The target is a lipoprotein from Actinomycetes, possibly just one domain of it: MAKILTHPAAAAALLAALAVSAPATASAAPADTSSAATSCYGGAVTVSYGDAVEFGPYTTTSRCADINLRMISGDAEFVWACVKFVRVGECNYWTKVGRSWKTIATDVKDGSKFTMPLGVDLEGASARVQIAF

The starting binder is a nanobody, numbered sequentially along its chain: EVQLVESGGGLVQAGGSLRLSCVASGITSTSILAAWYRQPPGNERDWVATILGSIAHYADSVKGRFTVSRDNAKNTLYLQMNSLEPEDTATYYCWDHENKIWGQGTLVTVSS

This is the structural model for those sequences.
Amino acid sequence: MAKILTHPAAAAALLAALAVSAPATASAAPADTSSAATSCYGGAVTVSYGDAVEFGPYTTTSRCADINLRMISGDAEFVWACVKFVRVGECNYWTKVGRSWKTIATDVKDGSKFTMPLGVDLEGASARVQIAF
Amino acid sequence: EVQLVESGGGLVQAGGSLRLSCVASGITSTSILAAWYRQPPGNERDWVATILGSIAHYADSVKGRFTVSRDNAKNTLYLQMNSLEPEDTATYYCWDHENKIWGQGTLVTVSS
């Protein structure tokens, strides 16, 4: 049966570290203590579509200039998301998001409270996503 | 050619109800993402509700009072509006995201 050649485990780790400076970041947040420095994507939260259909509330931070989203697993090909700032109570706009990080809200002031309505492109599909704010 | 036609608008007293319809024509299947917006007189167009597949999302101002649904066999999107208030007075538009088209709008006037 499979598979596969995950021979150089060290190489996989180096690849993840090198993604810190590239748009295709896969750098996992350090799973260390709360005193560790946290980058924008390294501070992402993970949620699963189906546990709810609207996530949050969250509060934006100085770690990210924008609110960003990517799908990390599931049988959906894409997800759709909007940002609903609590102060306004309305979706900004719906953004189609795949497995690469994509900005779903720009010009976000730090400390803004928001929720994220979420949907999938395929009825009944699953999706796990990361939200960076 | 794809067209969206809203209907069901009119004059209603506060506390009343209306059901809007948006019929899509010229397509073989509806977009998975469709929405209702409204434009109050002299104001910008505001988001009201979105339906994504079978799941609906609402603006906070209408949640609990408005219900979006659709009938895919009829290519029709509905907006059931209950407990209407004068602030709900607007031209209501449907939006089909995949085809990037608006309907012509239907005017809803809620009198006190």
């Amino acid at each position: 049966m499979a598979k596969i050649l995950t021979h150089p485990a060290a190489a996989a780790a180096l690849l993840a570290a090198l993604a810190v400076s590239a748009p295709a970041t896969a750098s996992a947040a350090p799973a260390d203590t709360s005193s560790a420095a946290t980058s924008c994507y390294g501070g992402a939260v993970t949620v699963s579509y189906g546990d709810a259909v609207e996530f949050g509330p969250y509060t934006t931070t100085s770690r990210c200039a924008d609110i960003n989203l990517r799908m990390i697993s599931g049988d959906a090909e894409f997800v759709w998301a909007c940002v609903k700032f609590v102060r306004v109570g309305e979706c900004n706009y719906w953004t189609k998001v795949g497995r690469s990080w994509k900005t779903i809200a720009t010009d976000v002031k730090d400390g803004s409270k928001f929720t994220m309505p979420l949907g999938v492109d395929l009825e009944g599909a699953s999706a796990r996503v990361q939200i960076a704010f | 050619e794809v067209q969206l036609v809203e209907s069901g608008g009119g004059l209603v007293q506060a506390g009343g109800s209306l059901r809007l319809s948006c019929v899509a024509s010229g397509i073989t299947s509806t977009s998975i993402l469709a929405a209702w917006y409204r434009q109050p007189p002299g104001n910008e167009r505001d988001w009201v509700a979105t339906i994504l597949g079978s799941i609906a999302h609402y603006a906070d101002s209408v949640k609990g009072r408005f219900t979006v649904s659709r009938d895919n066999a009829k290519n029709t999107l509905y907006l059931q509006m209950n407990s209407l208030e004068p602030e709900d007075t607007a031209t209501y538009y449907c939006w089909d995201h995949e085809n990037k088209i608006w309907g012509q709008g239907t005017l809803v006037t809620v009198s006190s």

All the structures and binding effects described here come from a prediction model, and none from a laboratory measurement.

What does H97N do in the nanobody's CDR3? The variant is predicted to bind better and becomes the running best. H97 rests against the target's W80, while the smaller asparagine only grazes that ring. Less contact is not an obvious route to improvement, so the contacts leave this gain unexplained.

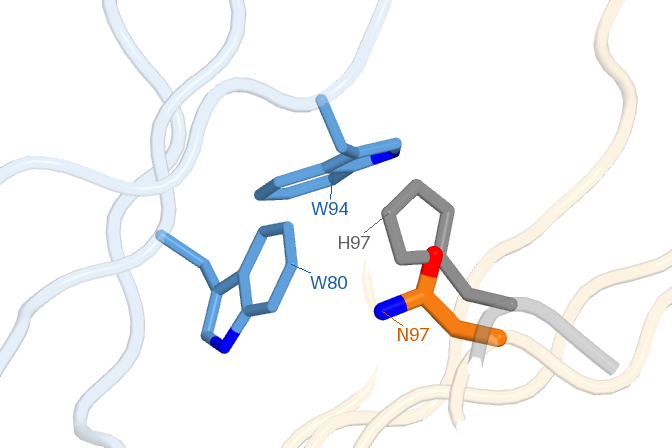
H97N near the target's W80 and W94, with the old side chain in gray, the new one in orange and target residues in blue. These views use one predicted model apiece and draw its polar contacts as dashes; the description keeps to bonds found in a majority of the models.

What if T50L is added in CDR2? By the model, this variant is far less likely to bind, and the mutation is dropped. T50 both lies against the target's W94 and hydrogen-bonds to it. With leucine, the model cannot place the nanobody reliably. Leucine is larger and has no hydroxyl, so crowding, the missing bond or both could be responsible.

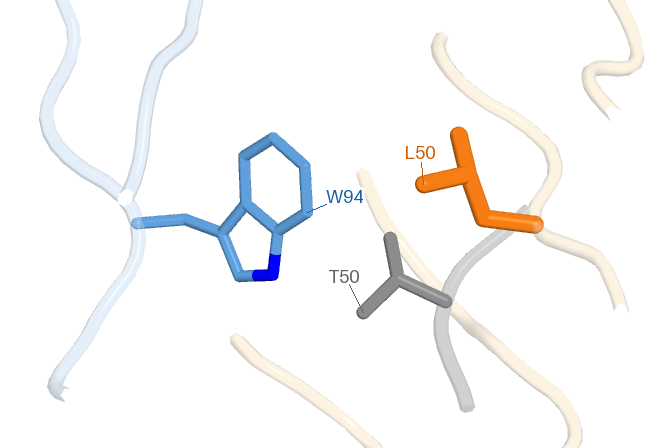
T50L beside the target's W94.

How does N97Y fare, back in CDR3? It is far inferior by the score, so N97 stays. The asparagine's light touch on the target's W80 gives way to a complex with no dependable arrangement. An aromatic ring might seem a natural partner for tryptophan, but the results with histidine, asparagine and tyrosine suggest that this spot prefers something smaller.

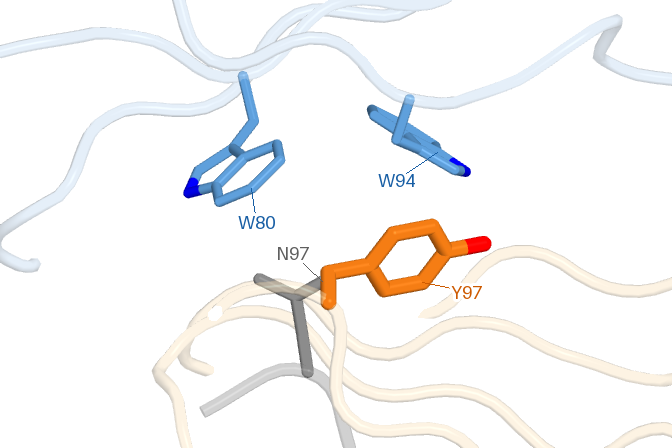
N97Y near the target's W80 and W94.

What about G53K, I55F and Y58E in CDR2, together with K100I in CDR3? The combination is predicted to bind much worse, and none of it is kept. In the running best, G53 brushes the target's E123, I55 leans on the target's V53, and Y58 makes a backbone hydrogen bond with the target's K84. The binder's K100 has no consistent partner. The variant has no trustworthy binding position, and with sizes and charges changing together, no single mutation can be blamed.

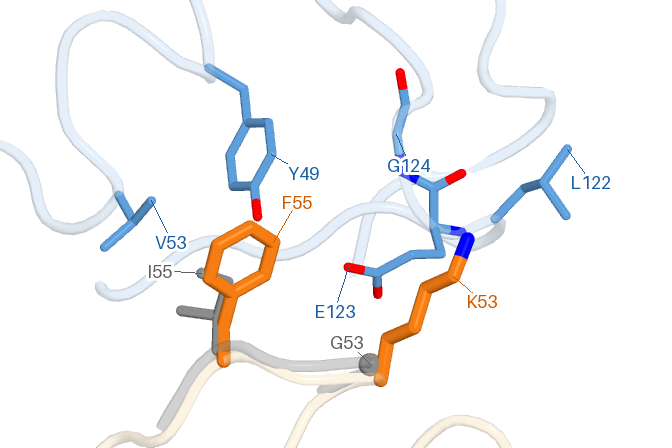
I55F and G53K laid onto the earlier design's pose, with the target's Y49, V53, L122, E123 and G124.

Where does A59T, in CDR2, take the design? The model makes it far less likely to bind, and alanine remains. A59 just reaches the target's loop residues G89 and E90, whereas threonine forms a hydrogen bond to the backbone of G89. That new bond does not explain the decline. Perhaps a branched side chain is awkward so close to the loop, at a cost the bond cannot repay.

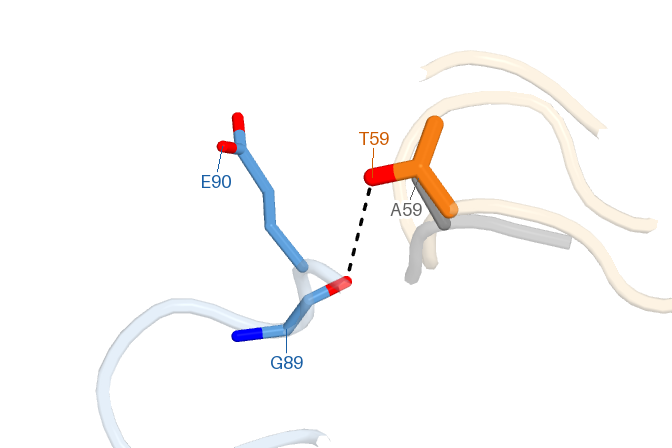
A59T next to the target's G89 and E90.

What happens with G53R in CDR2? This variant is superior by the score and takes over as the running best, carrying H97N with it. Glycine, with no side chain, makes only faint contact with the target's E123. Arginine hydrogen-bonds to the backbone of the target's D121, and reaching that loop is the likely benefit. Its positive charge may also suit these acidic surroundings, although no salt bridge appears.

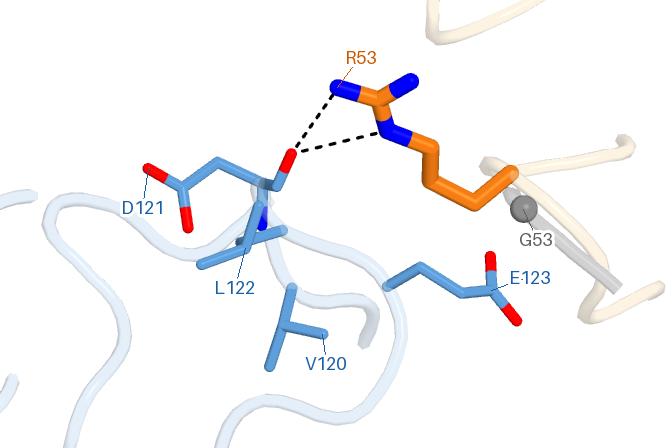
G53R alongside the target's V120, D121, L122 and E123.

How does H57F compare, further along CDR2? It is predicted to bind about as well, and the running best keeps histidine. H57 nestles against the target's V53, W94 and P117 and hydrogen-bonds to the backbone of L118. Phenylalanine preserves the ring contacts but cannot make that bond. The binder's S54 also loses its backbone hydrogen bond to the target's E123, and framework residue D46 slips off the target's E90. The even result suggests that filling this hydrophobic site with a ring matters more than the histidine's hydrogen bond.

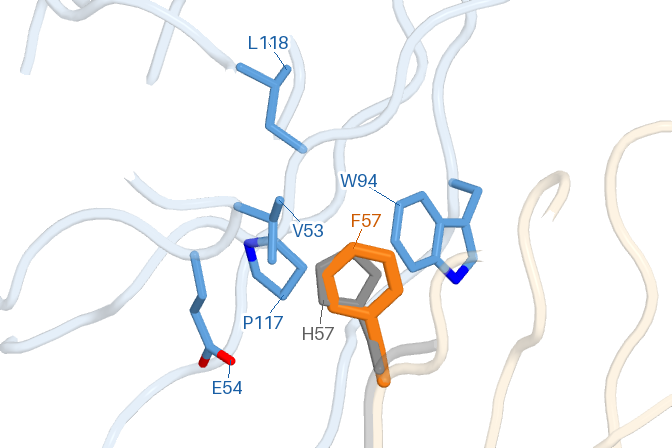
H57F among the target's V53, E54, W94, P117 and L118.

What comes of combining T50S, S54Q and A59L in CDR2 with N97G in CDR3? By the score the variant is far inferior, and it is set aside. S50 keeps threonine's hydrogen bond and contact with the target's W94, and G97 skims the target's W80 much as asparagine does. L59 presses on the target's E90 more than alanine does. Q54, however, gives up serine's backbone and side-chain hydrogen bonds to the target's E123 and hardly meets it.

Nearby, the binder's R53 settles against the target's L122 and E123, but L52 leaves the target's W94 and H57 loses its bond to the target's L118. The missing hydrogen bonds and added bulk at binder position 59 are plausible causes, though this variant cannot separate them.

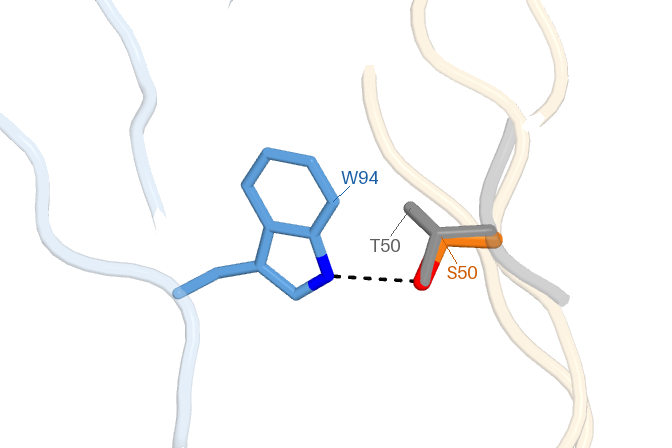
T50S beside the target's W94.

And T50E on its own? The prediction is for much worse binding, so threonine stays. In place of T50's hydrogen bond and close fit with the target's W94, the model gives no credible complex. Glutamate can accept hydrogen bonds, but it is longer and charged, and burying that charge against a tryptophan is probably costly.

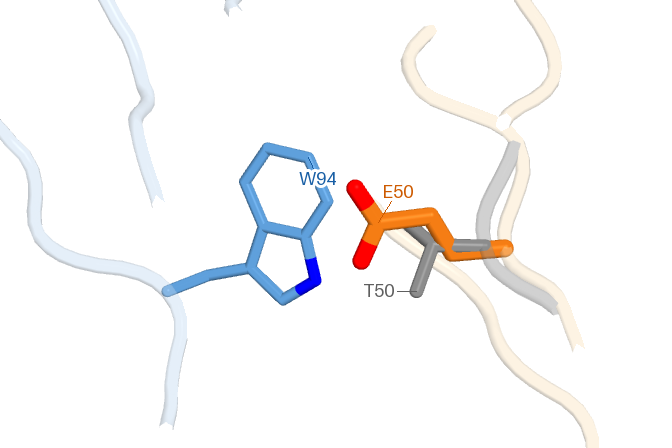
T50E laid onto the earlier design's pose, with the target's W94.

What do L52I, R53M, I55T and A56P do together in CDR2? The variant is more likely to bind, by the model, and all four mutations join the running best. I52 keeps leucine's contacts with the target's W80 and W94 and also reaches G119. M53 trades arginine's hydrogen bond for a flexible side chain lying along the target's D121, L122 and E123. T55 stays against the target's V53, and its hydroxyl adds a hydrogen bond to the target's Y49.

P56, like the alanine before it, has no steady partner, though it may stiffen the binder's loop. The binder's D46 loses its close contact with the target's E90. Broader packing and the new bond offer a reasonable explanation, but the credit belongs to the set as a whole.

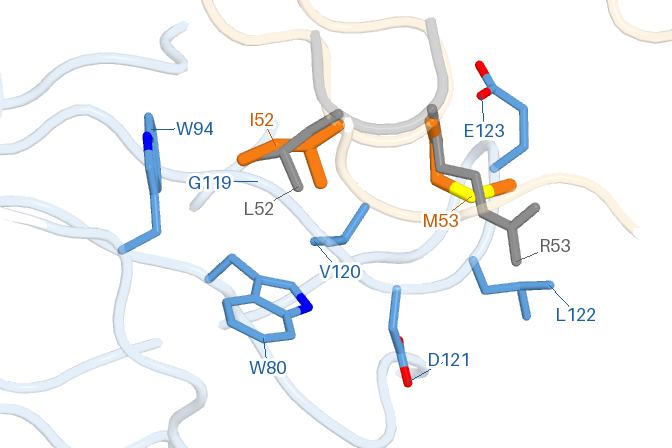
L52I and R53M with the target's W80, W94 and the stretch from G119 to E123.

What is the effect of S54P, in the same loop? This variant is predicted to bind far worse and is not carried forward. S54 hydrogen-bonds to the target's E123 through both backbone and side chain. Proline has neither a backbone NH nor a hydroxyl, and simply rests against that residue. The binder's M53 also comes away from the target's D121, L122 and E123, while D46 regains contact with the target's E90. Proline seems both to remove an anchor and to dislodge its neighbor.

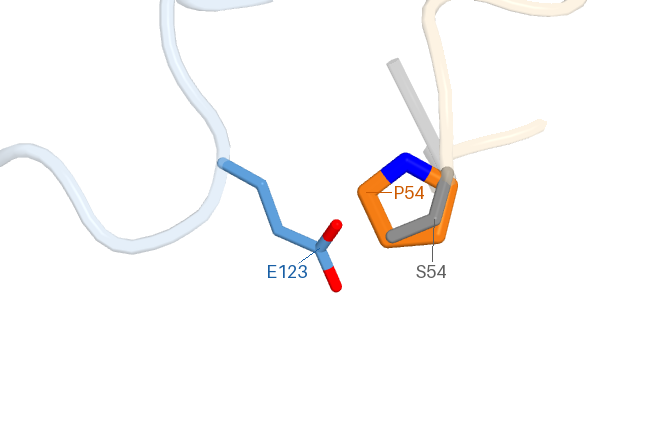
S54P next to the target's E123.

How does the interface respond to T50W? The score rates it far inferior, leaving the running best unchanged. Where threonine fits and bonds against the target's W94, tryptophan leaves the model unsure how the proteins meet. There is probably no room for such a large ring system.

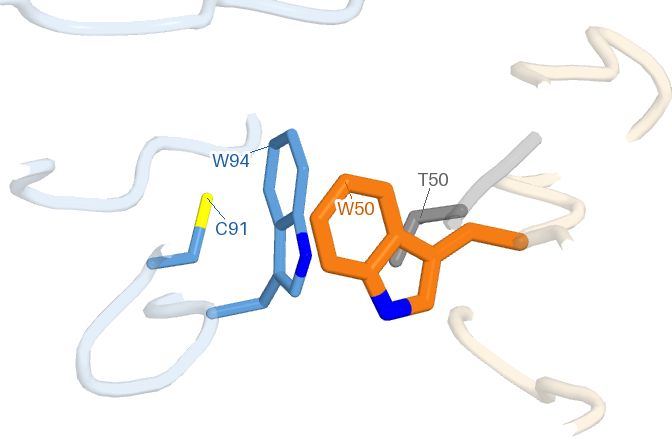
T50W near the target's C91 and W94.

What about T50N? It is much less likely to bind, by the model, and is discarded. Threonine's contact and hydrogen bond with the target's W94 again give way to an uncertain placement. Asparagine is polar and only modestly larger, which suggests that the site needs a particular shape and bond geometry as well as polarity.

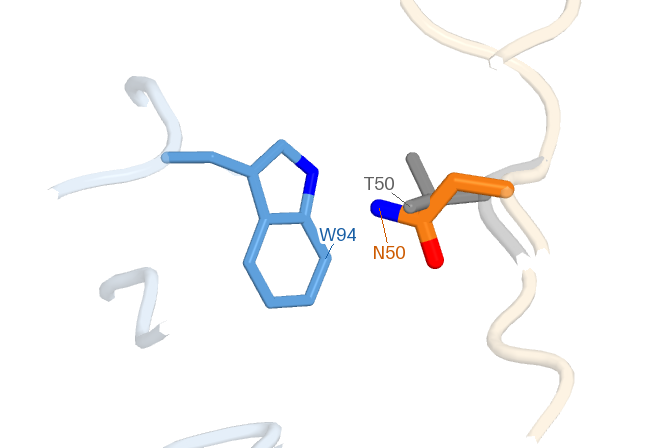
T50N laid onto the earlier design's pose, with the target's W94.

What does Y58H change in CDR2? The score is essentially level, and tyrosine is retained. Y58 hydrogen-bonds through its backbone to the target's K84, which H58 only brushes. Elsewhere, the binder's I32 picks up the target's F78, while N97 eases away from the target's W80, a contact that is marginal in earlier models too. These shifts may cancel out, or the bond to K84 may contribute little.

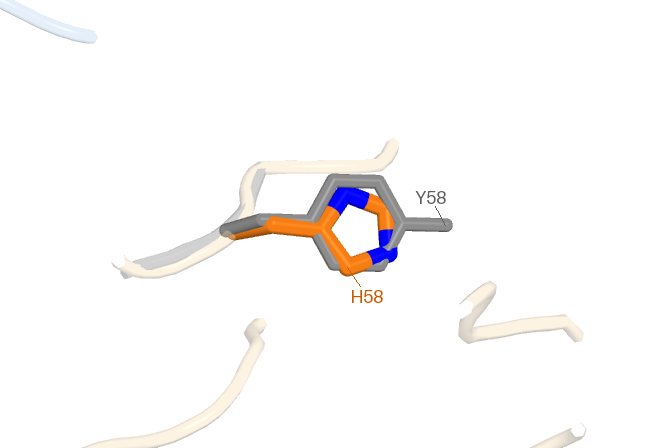
Y58H, with no target residue close enough to be drawn.

What happens with T50P? Predicted binding is far worse, so T50 remains. The hydrogen bond and snug contact with the target's W94 are replaced by a complex the model cannot settle on. Proline is compact, but it lacks the hydroxyl and may distort the binder's backbone, so small size alone appears insufficient.

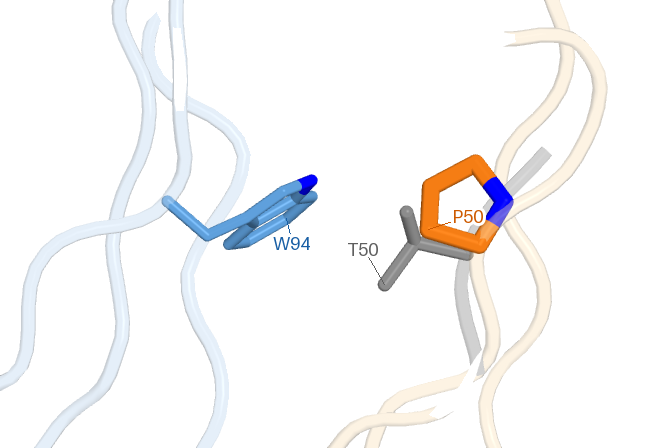
T50P beside the target's W94.

How do M53W, S54D, T55G and H57I fare together in CDR2? By the score they are far inferior, and the running best stands. In that design, M53 lines the target's D121 to E123, S54 bonds to the target's E123, T55 engages the target's Y49 and V53, and H57 sits against the target's V53, W94 and P117 while bonding to L118. The variant has no reliable docking position. An aspartate facing the target's acidic E123 could be repelled, and glycine removes the hydroxyl that bonds to Y49, but the individual effects are unknown.

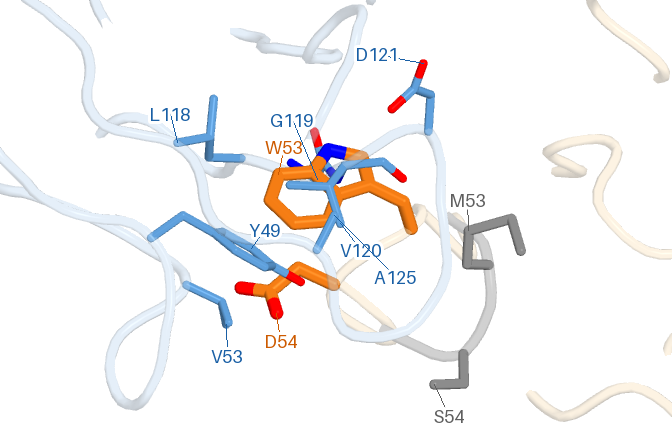
M53W and S54D laid onto the earlier design's pose, with target residues including Y49, V53, V120 and D121.

The overall best design carries H97N, L52I, G53M (by way of arginine), I55T and A56P. It is predicted to bind far better than the start, and the model is confident of its interface: EVQLVESGGGLVQAGGSLRLSCVASGITSTSILAAWYRQPPGNERDWVATIIMSTPHYADSVKGRFTVSRDNAKNTLYLQMNSLEPEDTATYYCWDNENKIWGQGTLVTVSS

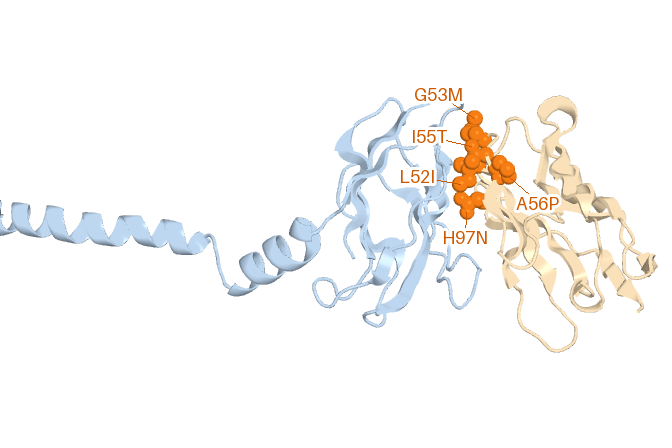
The final complex, with the target in pale blue, the binder in pale orange and side chains that differ from the start as orange spheres.

The predictions favor a binder that covers the target's W80 and W94 with aliphatic side chains, here L33 and I52, and sets T50 against W94. That threonine's compact shape and hydroxyl appear important: leucine, glutamate, tryptophan, asparagine and proline all fare far worse, and serine keeps the contacts but is never tested alone.

CDR2 carries much of the remaining interface. The model favors a long, flexible side chain at binder position 53 to reach the target's D121 loop, serine at 54 to hydrogen-bond to the target's E123, and a ring at 57 against the target's V53, W94 and P117. T55, bonded to the target's Y49, belongs to a favorable set of mutations. Among the unchanged framework residues, W47 rests on the target's E90 and C91, while D60 and K63 form salt bridges with the target's K84 and E54, respectively.

At the edges, the predictions favor modest side chains, with alanine at binder position 59 and asparagine at 97. They argue against replacing T50, putting proline at 54, adding bulk at 59 or placing tyrosine at 97.